Student: What is the target, and where does the antibody sit on it?

Tutor: It is an ANTAR domain-containing protein from Nocardioidaceae, possibly just one domain of it. The modelled site combines a largely nonpolar helical surface with an acidic stretch around a short loop.

Student: Here is the target sequence: MERDEEQDEHRAQLDRLRFVQAVAEHATQVVALITRARSVDEAVVTVARLLDVDEVTVMSGLAQFNLLALTRPATERRAALLAEPS

And here is the starting antibody Fv: VH: EVQLVESGGGLVQPGGSLRLSCAASGFTLGSYNMNWVRQAPGKGLEWVANILRDTGNTYYVDSVRGRFTISRDNAKNSLYLQMNSLRAEDTAVYYCARNRPYPFSGSSPGAAYWGQGTLVTVSS VL: DIQMTQSPSTLSASVGDRVTITCRASQSVYDVLAWYQQKPRKAPKLLIYKATSLQSGVPSRFSGSGSGTEFTLTISSLQPDDFATYYCQQLLYGPLTFGGGTKVEIK

Predicted complex (target, then binder):
């Protein structure tokens, strides 16, 4: 049904925002793990453990990650959006 | 209530095989990262293996890689550890353990729920 | 592999004492560390996750601190129920190694 697809898309958008927020809260550690990783798999596994997220979430979230989303105003805006009732 | 019950331990000769089972109740096993952790008599804890909820990817300590296989059967809500080519150094109590829940992404590091353990003795 | 070194290996204390247990990692694990309590013939019980966060149902006399390579578990006023063995576990790099344990005994 169309309403089920709209709720799935909304949930996926919230999950993407939550991932970006998790990265912002650990930004220097995430970058350090990625740059020291010996493989993509090691980077994904260790970032997942640092952020308490699934490996699939890390892989999809890092694939086209916009580093400018880590600025303080962007981080504050996401925090406000994630605090709103759905 | 969350419960984990291990079974399948026993006495086995070196080179033998055992299959450990962990029956889960009070939660959907496939929704959490699951672990096997062992403890040799009088010794400390050793992480052995885990299986991830999202991918089903498995990870092992080097000493068991190629000999042990962690798996799950979501229909039976059960976790397994197939142990082949057993050695005396594998003698331990084996615990099944479930990671913490994390509200937005599933399972958080840290084993919050444990079974009672099952003893495996590898001896001639 | 990351080595986790706990100290002391054995600690004698009296009820009411402040108890401090340390855990050192051979390389940084950031805050991805847990503390467990284990009593004889029982399964471990999670006390602390993410280095400093108290697990639900754990008494507030337990606290964790540290990040990177050095971590501390503190019991502010030791109770009779707290005589046990304590383990740290790093949870960042596989294999997910435990420390060697600290046995807290009655003095």
């Amino acid at each position: 049904m169309e309403r089920d697809e709209e709720q799935d898309e909304h949930r996926a958008q919230l999950d993407r925002l939550r991932f970006v927020q998790a990265v912002a809260e650990h930004a220097t550690q995430v970058v350090a793990l990625i740059t020291r990783a010996r493989s993509v798999d090691e980077a994904v596994v260790t970032v997942a453990r640092l952020l308490d997220v699934d490996e699939v979430t890390v892989m999809s979230g890092l694939a086209q990650f916009n580093l400018l989303a880590l600025t303080r105003p962007a981080t504050e805006r996401r925090a406000a959006l994630l605090a709103e009732p759905s | 209530e969350v419960q984990l019950v291990e079974s399948g331990g026993g006495l086995v000769q070196p080179g033998g095989s055992l299959r450990l089972s962990c029956a889960a109740s009070g939660f959907t096993l496939g929704s959490y990262n699951m672990n096997w952790v062992r403890q040799a008599p009088g010794k400390g804890l050793e992480w052995v293996a885990n299986i991830l909820r999202d991918t089903g990817n498995t990870y092992y300590v080097d000493s068991v890689r190629g000999r042990f296989t962690i798996s799950r059967d979501n229909a039976k809500n059960s976790l397994y550890l197939q142990m082949n080519s057993l050695r005396a150094e594998d003698t331990a109590v084996y615990y099944c353990a479930r990671n913490r829940p994390y509200p937005f992404s599933g399972s958080s590091p840290g084993a919050a729920y444990w079974g009672q353990g099952t003893l495996v003795t590898v001896s001639s | 592999d990351i080595q986790m070194t706990q100290s002391p290996s054995t600690l004698s204390a009296s009820v009411g004492d402040r108890v401090t247990i340390t855990c050192r990692a051979s390389q940084s694990v950031y805050d991805v560390l847990a503390w467990y309590q284990q009593k004889p013939r029982k399964a471990p019980k999670l006390l602390i996750y993410k280095a400093t966060s108290l697990q639900s149902g754990v008494p507030s006399r337990f606290s964790g601190s540290g990040s990177g390579t050095e971590f501390t578990l503190t019991i502010s006023s030791l109770q009779p129920d707290d005589f046990a063995t304590y383990y740290c576990q790093q949870l960042l790099y596989g294999p997910l190694t435990f420390g060697g344990g600290t046995k807290v005994e009655i003095k």

How should I read the results?

Tutor: All structures and effects are computed, not measured by experiment. H: and L: mark the antibody's heavy and light chains, and unprefixed residues are the target's. Numbering is sequential along each chain. Each round is compared with the parent sequence, the best design so far.

Student: The first round is H:P109E, in CDR-H3, where the proline rests against R49 and D52. Does it improve complementarity?

Tutor: No, predicted binding worsens greatly, and no reliable pose emerges. Glutamate may be repelled by D52, and the loop may miss proline's rigidity.

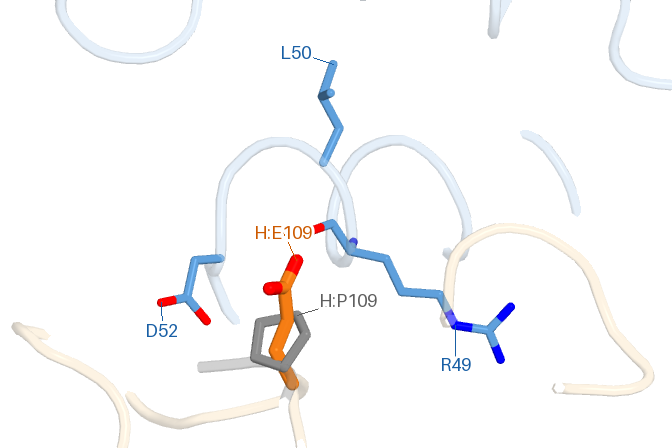
H:P109E near R49, L50 and D52, with the old side chain gray, the new one orange and target residues blue. These views use one predicted model apiece and draw its polar contacts as dashes; a bond that most other predictions lack is treated as absent in the text.

Student: L:L92, in CDR-L3, packs against L33 and T46, and its backbone hydrogen-bonds to R49. Is binding preserved with L:L92R?

Tutor: No, it is predicted to fall sharply, with no trustworthy placement of the antibody. Arginine probably brings charge into a nonpolar contact, close to the positive R49.

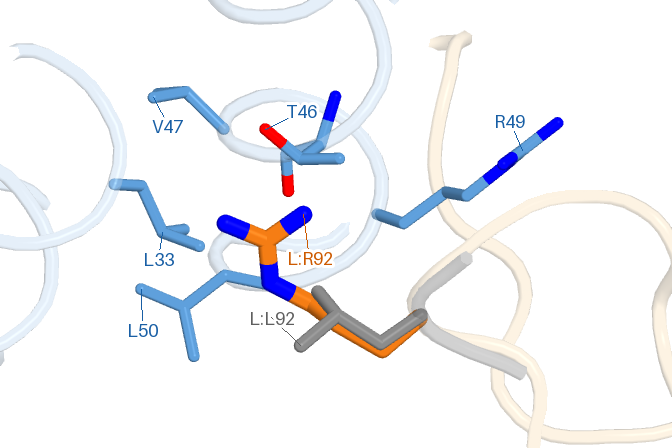
L:L92R laid onto the parent's pose, near L33, T46, R49 and L50.

Student: Next come H:L52N, H:Y102N and L:L92M together. H:L52, in CDR-H2, touches E55, H:Y102 touches D52, and L:L92 sits as before. Would binding be unaffected?

Tutor: Yes, essentially, in the prediction, so the parent sequence stays. H:N52 hydrogen-bonds to E55, and H:N102 to the backbone of D52. L:M92 keeps leucine's contacts and adds L50. Elsewhere H:R100 gains a salt bridge with D52 and the H:S107 backbone bonds to D54, but H:D54 loses its bonds to the E55 and V56 backbone, and H:Y59 leaves V45. Gains and losses may cancel.

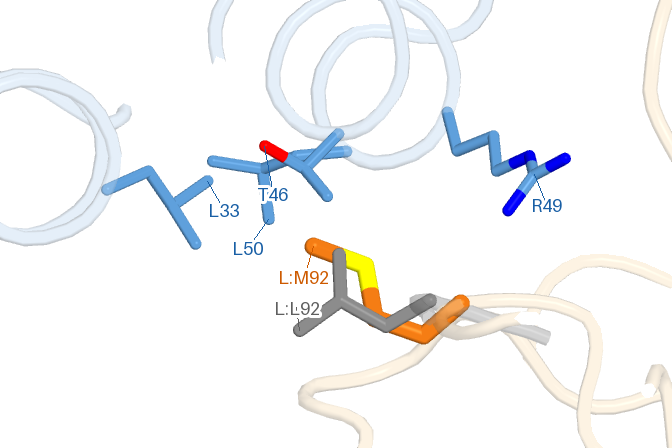
L:L92M beside L33, T46, R49 and L50.

Student: L:Y30, in CDR-L1, lies against Q29, L33 and L50. How does L:Y30H alter the interaction?

Tutor: The predicted interaction is diminished, and the pose becomes uncertain. A smaller, more polar ring probably covers those leucines less well.

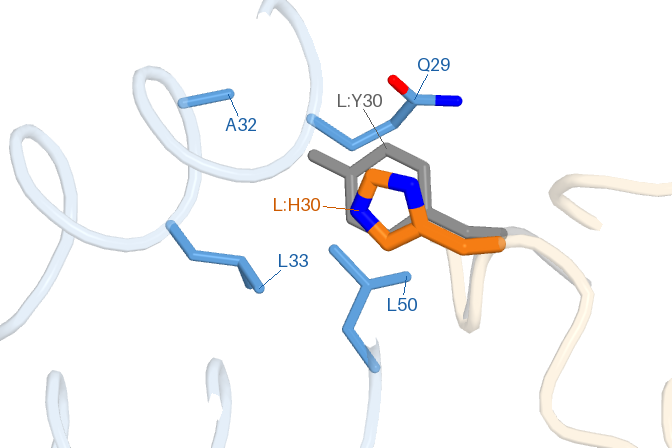
L:Y30H superimposed on the parent's pose, near Q29, L33 and L50.

Student: L:Y93, in CDR-L3, packs against L33 and T46. Does L:Y93A improve the fit?

Tutor: No, computed binding is far worse, with no dependable pose. Alanine likely leaves bare the helical surface that the ring covered.

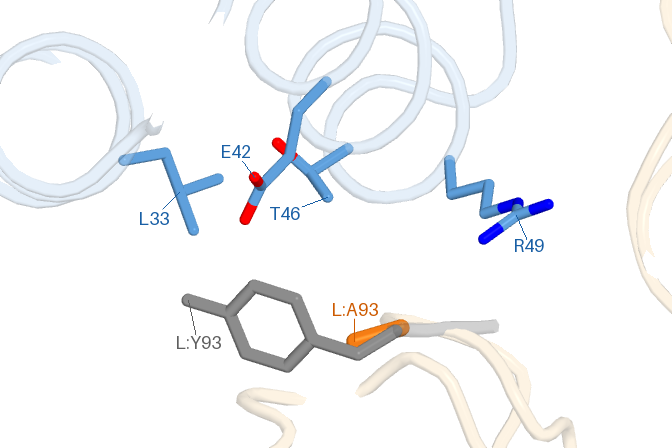
L:Y93A near L33, E42, T46 and R49.

Student: Now H:P103E with L:D31Y. H:P103 has no steady target contact, and L:D31 only grazes L50. Is binding preserved?

Tutor: Preserved and improved, the prediction says, and this becomes the parent sequence. L:Y31 packs against H26 and L50, hydrogen-bonding to H26 and the L50 backbone. L:K50 trades its bond to that backbone for packing and a salt bridge with D52. H:E103 makes no steady contact, so the tyrosine is the likelier cause, though the mutations aren't separated.

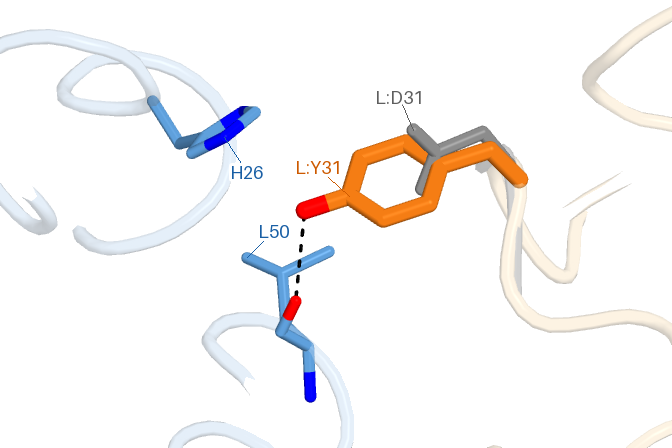
L:D31Y beside the target's H26 and L50.

Student: H:T55 brushes E55 and V56, H:N57 hydrogen-bonds to E55, and L:V32 packs against L50. Would H:T55S, H:N57G and L:V32Y together leave binding unaffected?

Tutor: No, predicted binding would drop steeply, and the complex can't be modelled confidently. Glycine gives up the bond to E55, and tyrosine may be too bulky for valine's place. Any of the three could contribute.

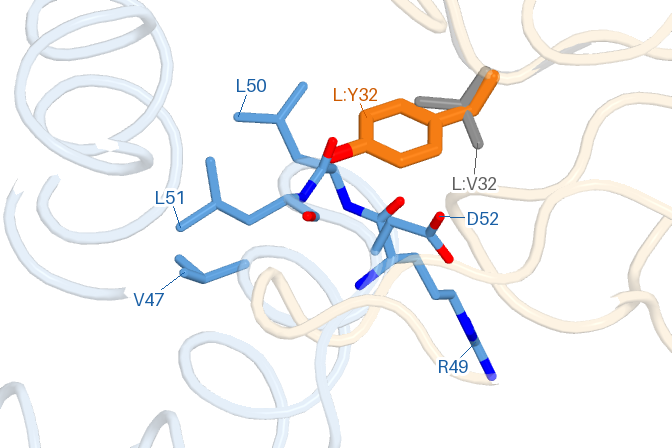
L:V32Y laid onto the parent's pose, near R49, L50, L51 and D52.

Student: What do H:S107N and L:Y93D do together? The serine lightly touches D52 and D54, and the tyrosine now rests on T46.

Tutor: The modelled interaction is greatly diminished, with no convincing pose. Losing the L:Y93 ring is a plausible cause, as with alanine, although H:S107N may contribute.

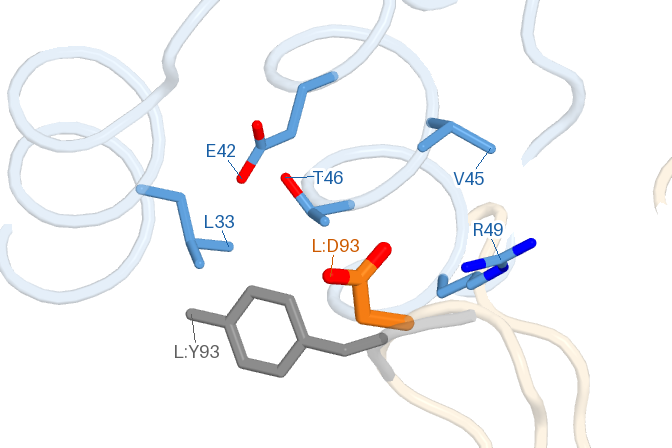
L:Y93D placed on the parent's pose, near L33, E42, T46 and R49.

Student: Does L:Y31H with L:L92K improve complementarity? L:Y31 packs and hydrogen-bonds with H26 and L50, while L:L92 contacts L33, T46 and R49.

Tutor: No, predicted binding worsens greatly, and no pose is reliable. Lysine likely shares arginine's problem at L:92. Histidine's own effect can't be separated.

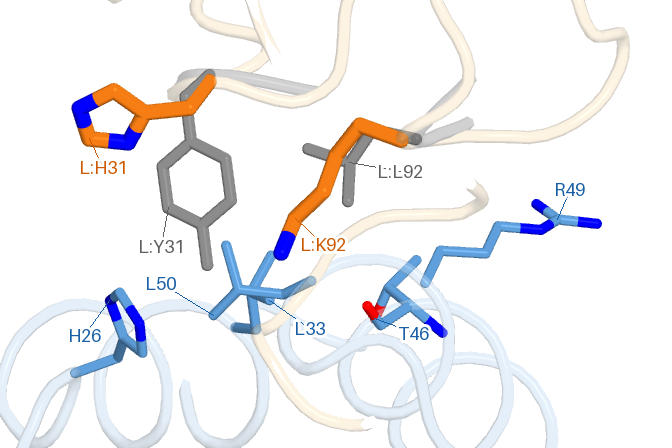
L:L92K and L:Y31H laid onto the parent's pose, near H26, L33, T46, R49 and L50.

Student: Next are H:L52M, H:Y102R and L:Y30K. H:L52 touches E55, and H:Y102 currently has no steady contact. L:Y30 covers Q29, L33 and L50 and hydrogen-bonds to R36. Is binding preserved?

Tutor: No, it is expected to be much reduced, and the placement is uncertain. Lysine replaces a packing ring with a positive charge near R36, which seems unfavorable, but the heavy-chain mutations may matter too.

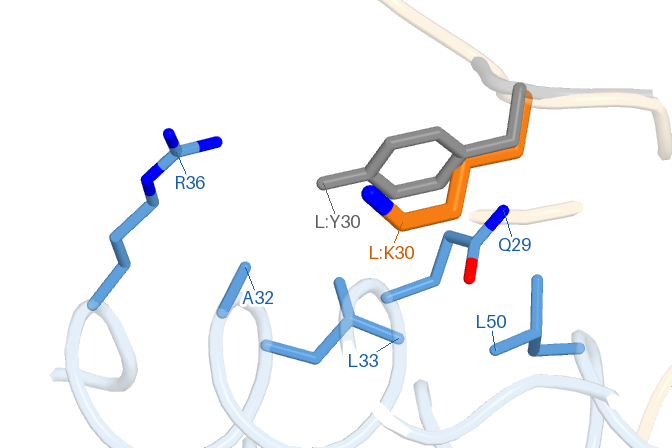
L:Y30K superimposed on the parent's pose, near Q29, L33, R36 and L50.

Student: H:N57 and H:Y59 both hydrogen-bond to E55, and H:Y59 also packs against V45. Would H:N57D with H:Y59F leave binding unaffected?

Tutor: No, computed binding would drop. H:D57 has no steady contact, and H:F59 only skims V45 and R49. H:Y102 picks up V53 and a bond to the D52 backbone, apparently too little to compensate. Both mutations remove a hydrogen-bond donor for E55, and aspartate may also repel it.

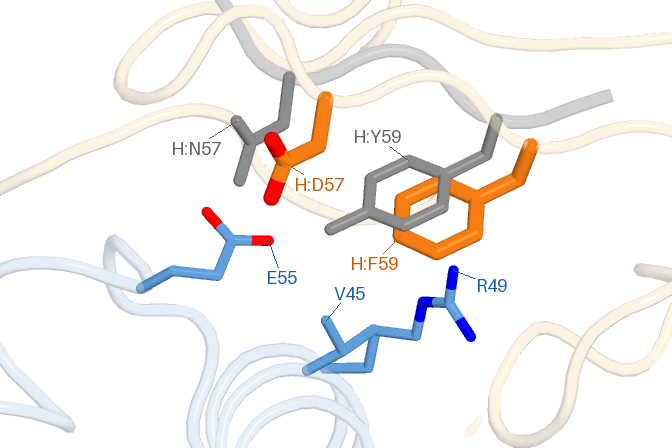
H:Y59F and H:N57D near V45, R49 and E55.

Student: H:T55 lightly touches E55 and V56, and L:L96 grazes R49. How does H:T55L with L:L96F alter the interaction?

Tutor: It is predicted to be severely diminished, with no credible pose. Larger side chains might crowd the interface, but such faint contacts don't really explain the result.

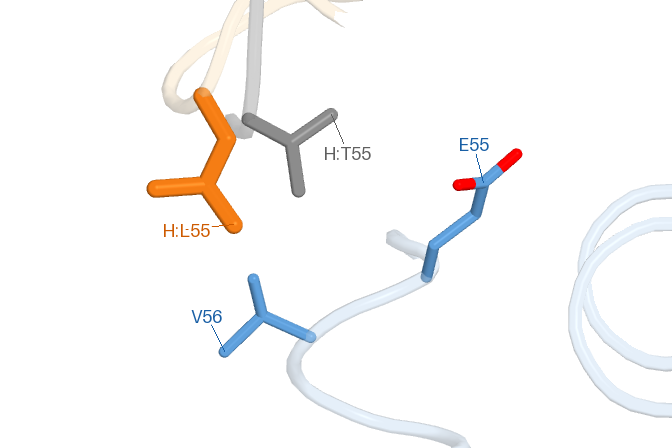
H:T55L placed on the parent's pose, near E55 and V56.

Student: Does L:Y93R, replacing the ring that rests on T46, improve the fit?

Tutor: No, predicted binding is far worse, again without a dependable pose. Small, acidic and basic replacements have all appeared in much poorer designs, suggesting that the ring's packing matters.

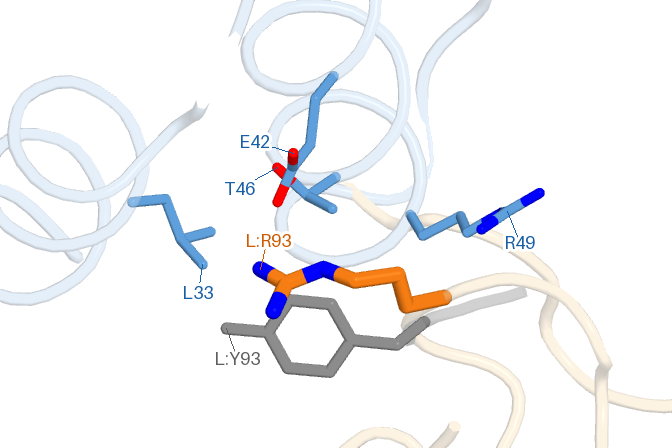
L:Y93R laid onto the parent's pose, near L33, E42, T46 and R49.

Student: H:S105 brushes D52, V53, D54 and T57, while L:L92 holds L33, T46 and R49. Is binding preserved with H:S105R and L:L92D?

Tutor: No, it falls sharply in the prediction, and the pose is unresolved. L:92 probably dislikes charge of either sign, even with R49 nearby. The arginine's own effect remains unknown.

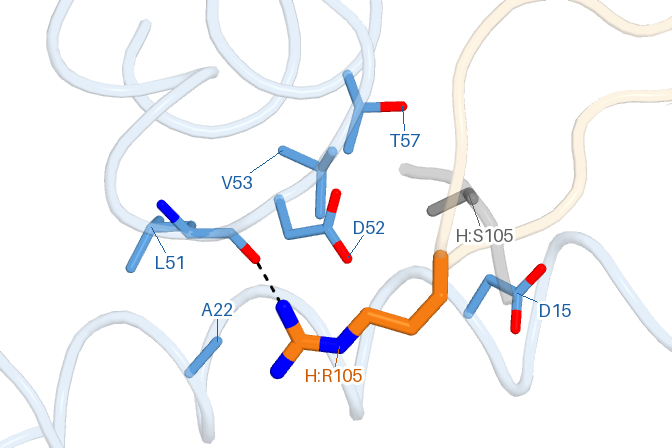
H:S105R near L51, D52, V53 and T57.

Student: H:L52 packs against E55. Would H:L52R alone leave binding unaffected?

Tutor: No, predicted binding would rise, and this becomes the parent sequence. Arginine keeps the packing, forms a salt bridge with E55 and hydrogen-bonds to the V53 backbone. Elsewhere H:Y102 packs against V53, L:L92 against L50 and L:L96 against R49. Pairing with E55 probably outweighs the like charge of nearby R49.

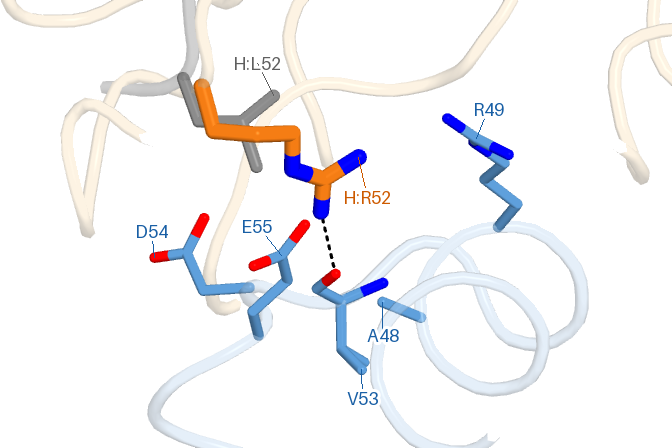
H:L52R among R49, V53, D54 and E55.

Student: What about H:G106P, L:Y30F and L:L91K together? H:G106 has no steady contact, L:Y30 covers Q29, L33 and L50, and L:L91 barely reaches R49.

Tutor: The modelled interaction is enhanced, so all three enter the parent sequence. L:F30 keeps the same packing, H:P106 makes no steady contact, and L:K91 only grazes R49. These contacts don't explain the gain. Proline might stiffen CDR-H3, but no single mutation can take credit.

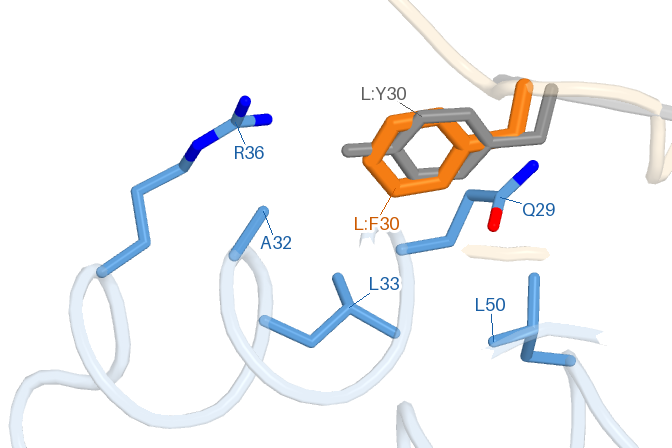
L:Y30F beside Q29, L33, R36 and L50.

Student: H:Y102 now packs against D52, V53 and D54, hydrogen-bonding to D54 and the V53 backbone. L:Y31 still packs and hydrogen-bonds with H26 and L50. Does H:Y102F with L:Y31F improve complementarity?

Tutor: No, predicted binding is about unchanged, so the parent sequence stays. Both rings keep their packing and lose their hydrogen bonds, suggesting that the hydroxyls add little overall.

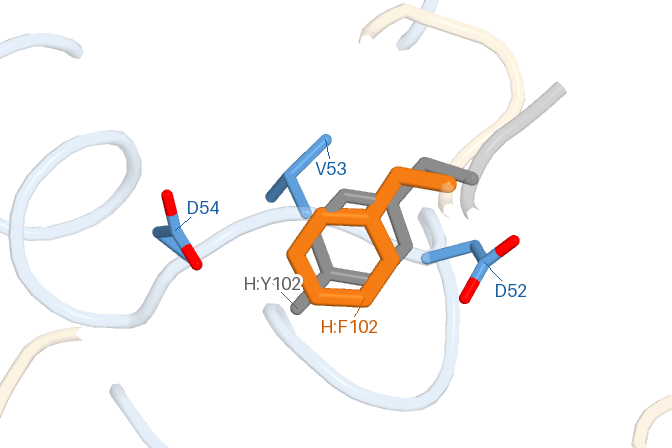
H:Y102F beside D52, V53 and D54.

Student: Which design is best overall?

Tutor: The one carrying H:L52R, H:P103E, H:G106P, L:Y30F, L:D31Y and L:L91K. It is predicted to bind far better than the start, and its interface is modelled with confidence.

Its sequence is: VH: EVQLVESGGGLVQPGGSLRLSCAASGFTLGSYNMNWVRQAPGKGLEWVANIRRDTGNTYYVDSVRGRFTISRDNAKNSLYLQMNSLRAEDTAVYYCARNRPYEFSPSSPGAAYWGQGTLVTVSS VL: DIQMTQSPSTLSASVGDRVTITCRASQSVFYVLAWYQQKPRKAPKLLIYKATSLQSGVPSRFSGSGSGTEFTLTISSLQPDDFATYYCQQKLYGPLTFGGGTKVEIK

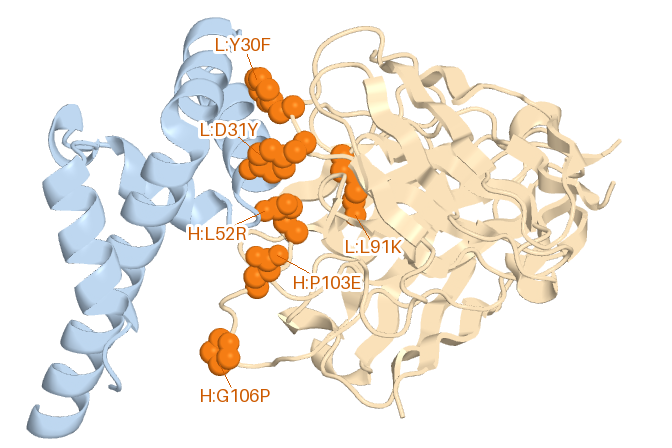
The final complex, with the target pale blue, the antibody pale orange and side chains that differ from the start as orange spheres.

Student: So what does this target want from a binder?

Tutor: On the helical surface around H26, L33, T46 and L50, the predictions favor aromatic and nonpolar side chains. That means phenylalanine or tyrosine at L:30 and L:31, tyrosine at L:93, and leucine or perhaps methionine at L:92.

Along the acidic stretch, they favor arginine at H:52 and hydrogen-bond donors at H:57 and H:59, all facing E55. The best model also has H:R53 paired with D54, H:D54 bonding to the target's backbone, and rings at H:102 and H:104 against V53.

They disfavor charge at L:92, losing the ring at L:93, histidine at L:30 and glutamate at H:109. Extra bulk at L:32, L:96 or H:55 also looks risky, though that evidence comes only from combined mutations.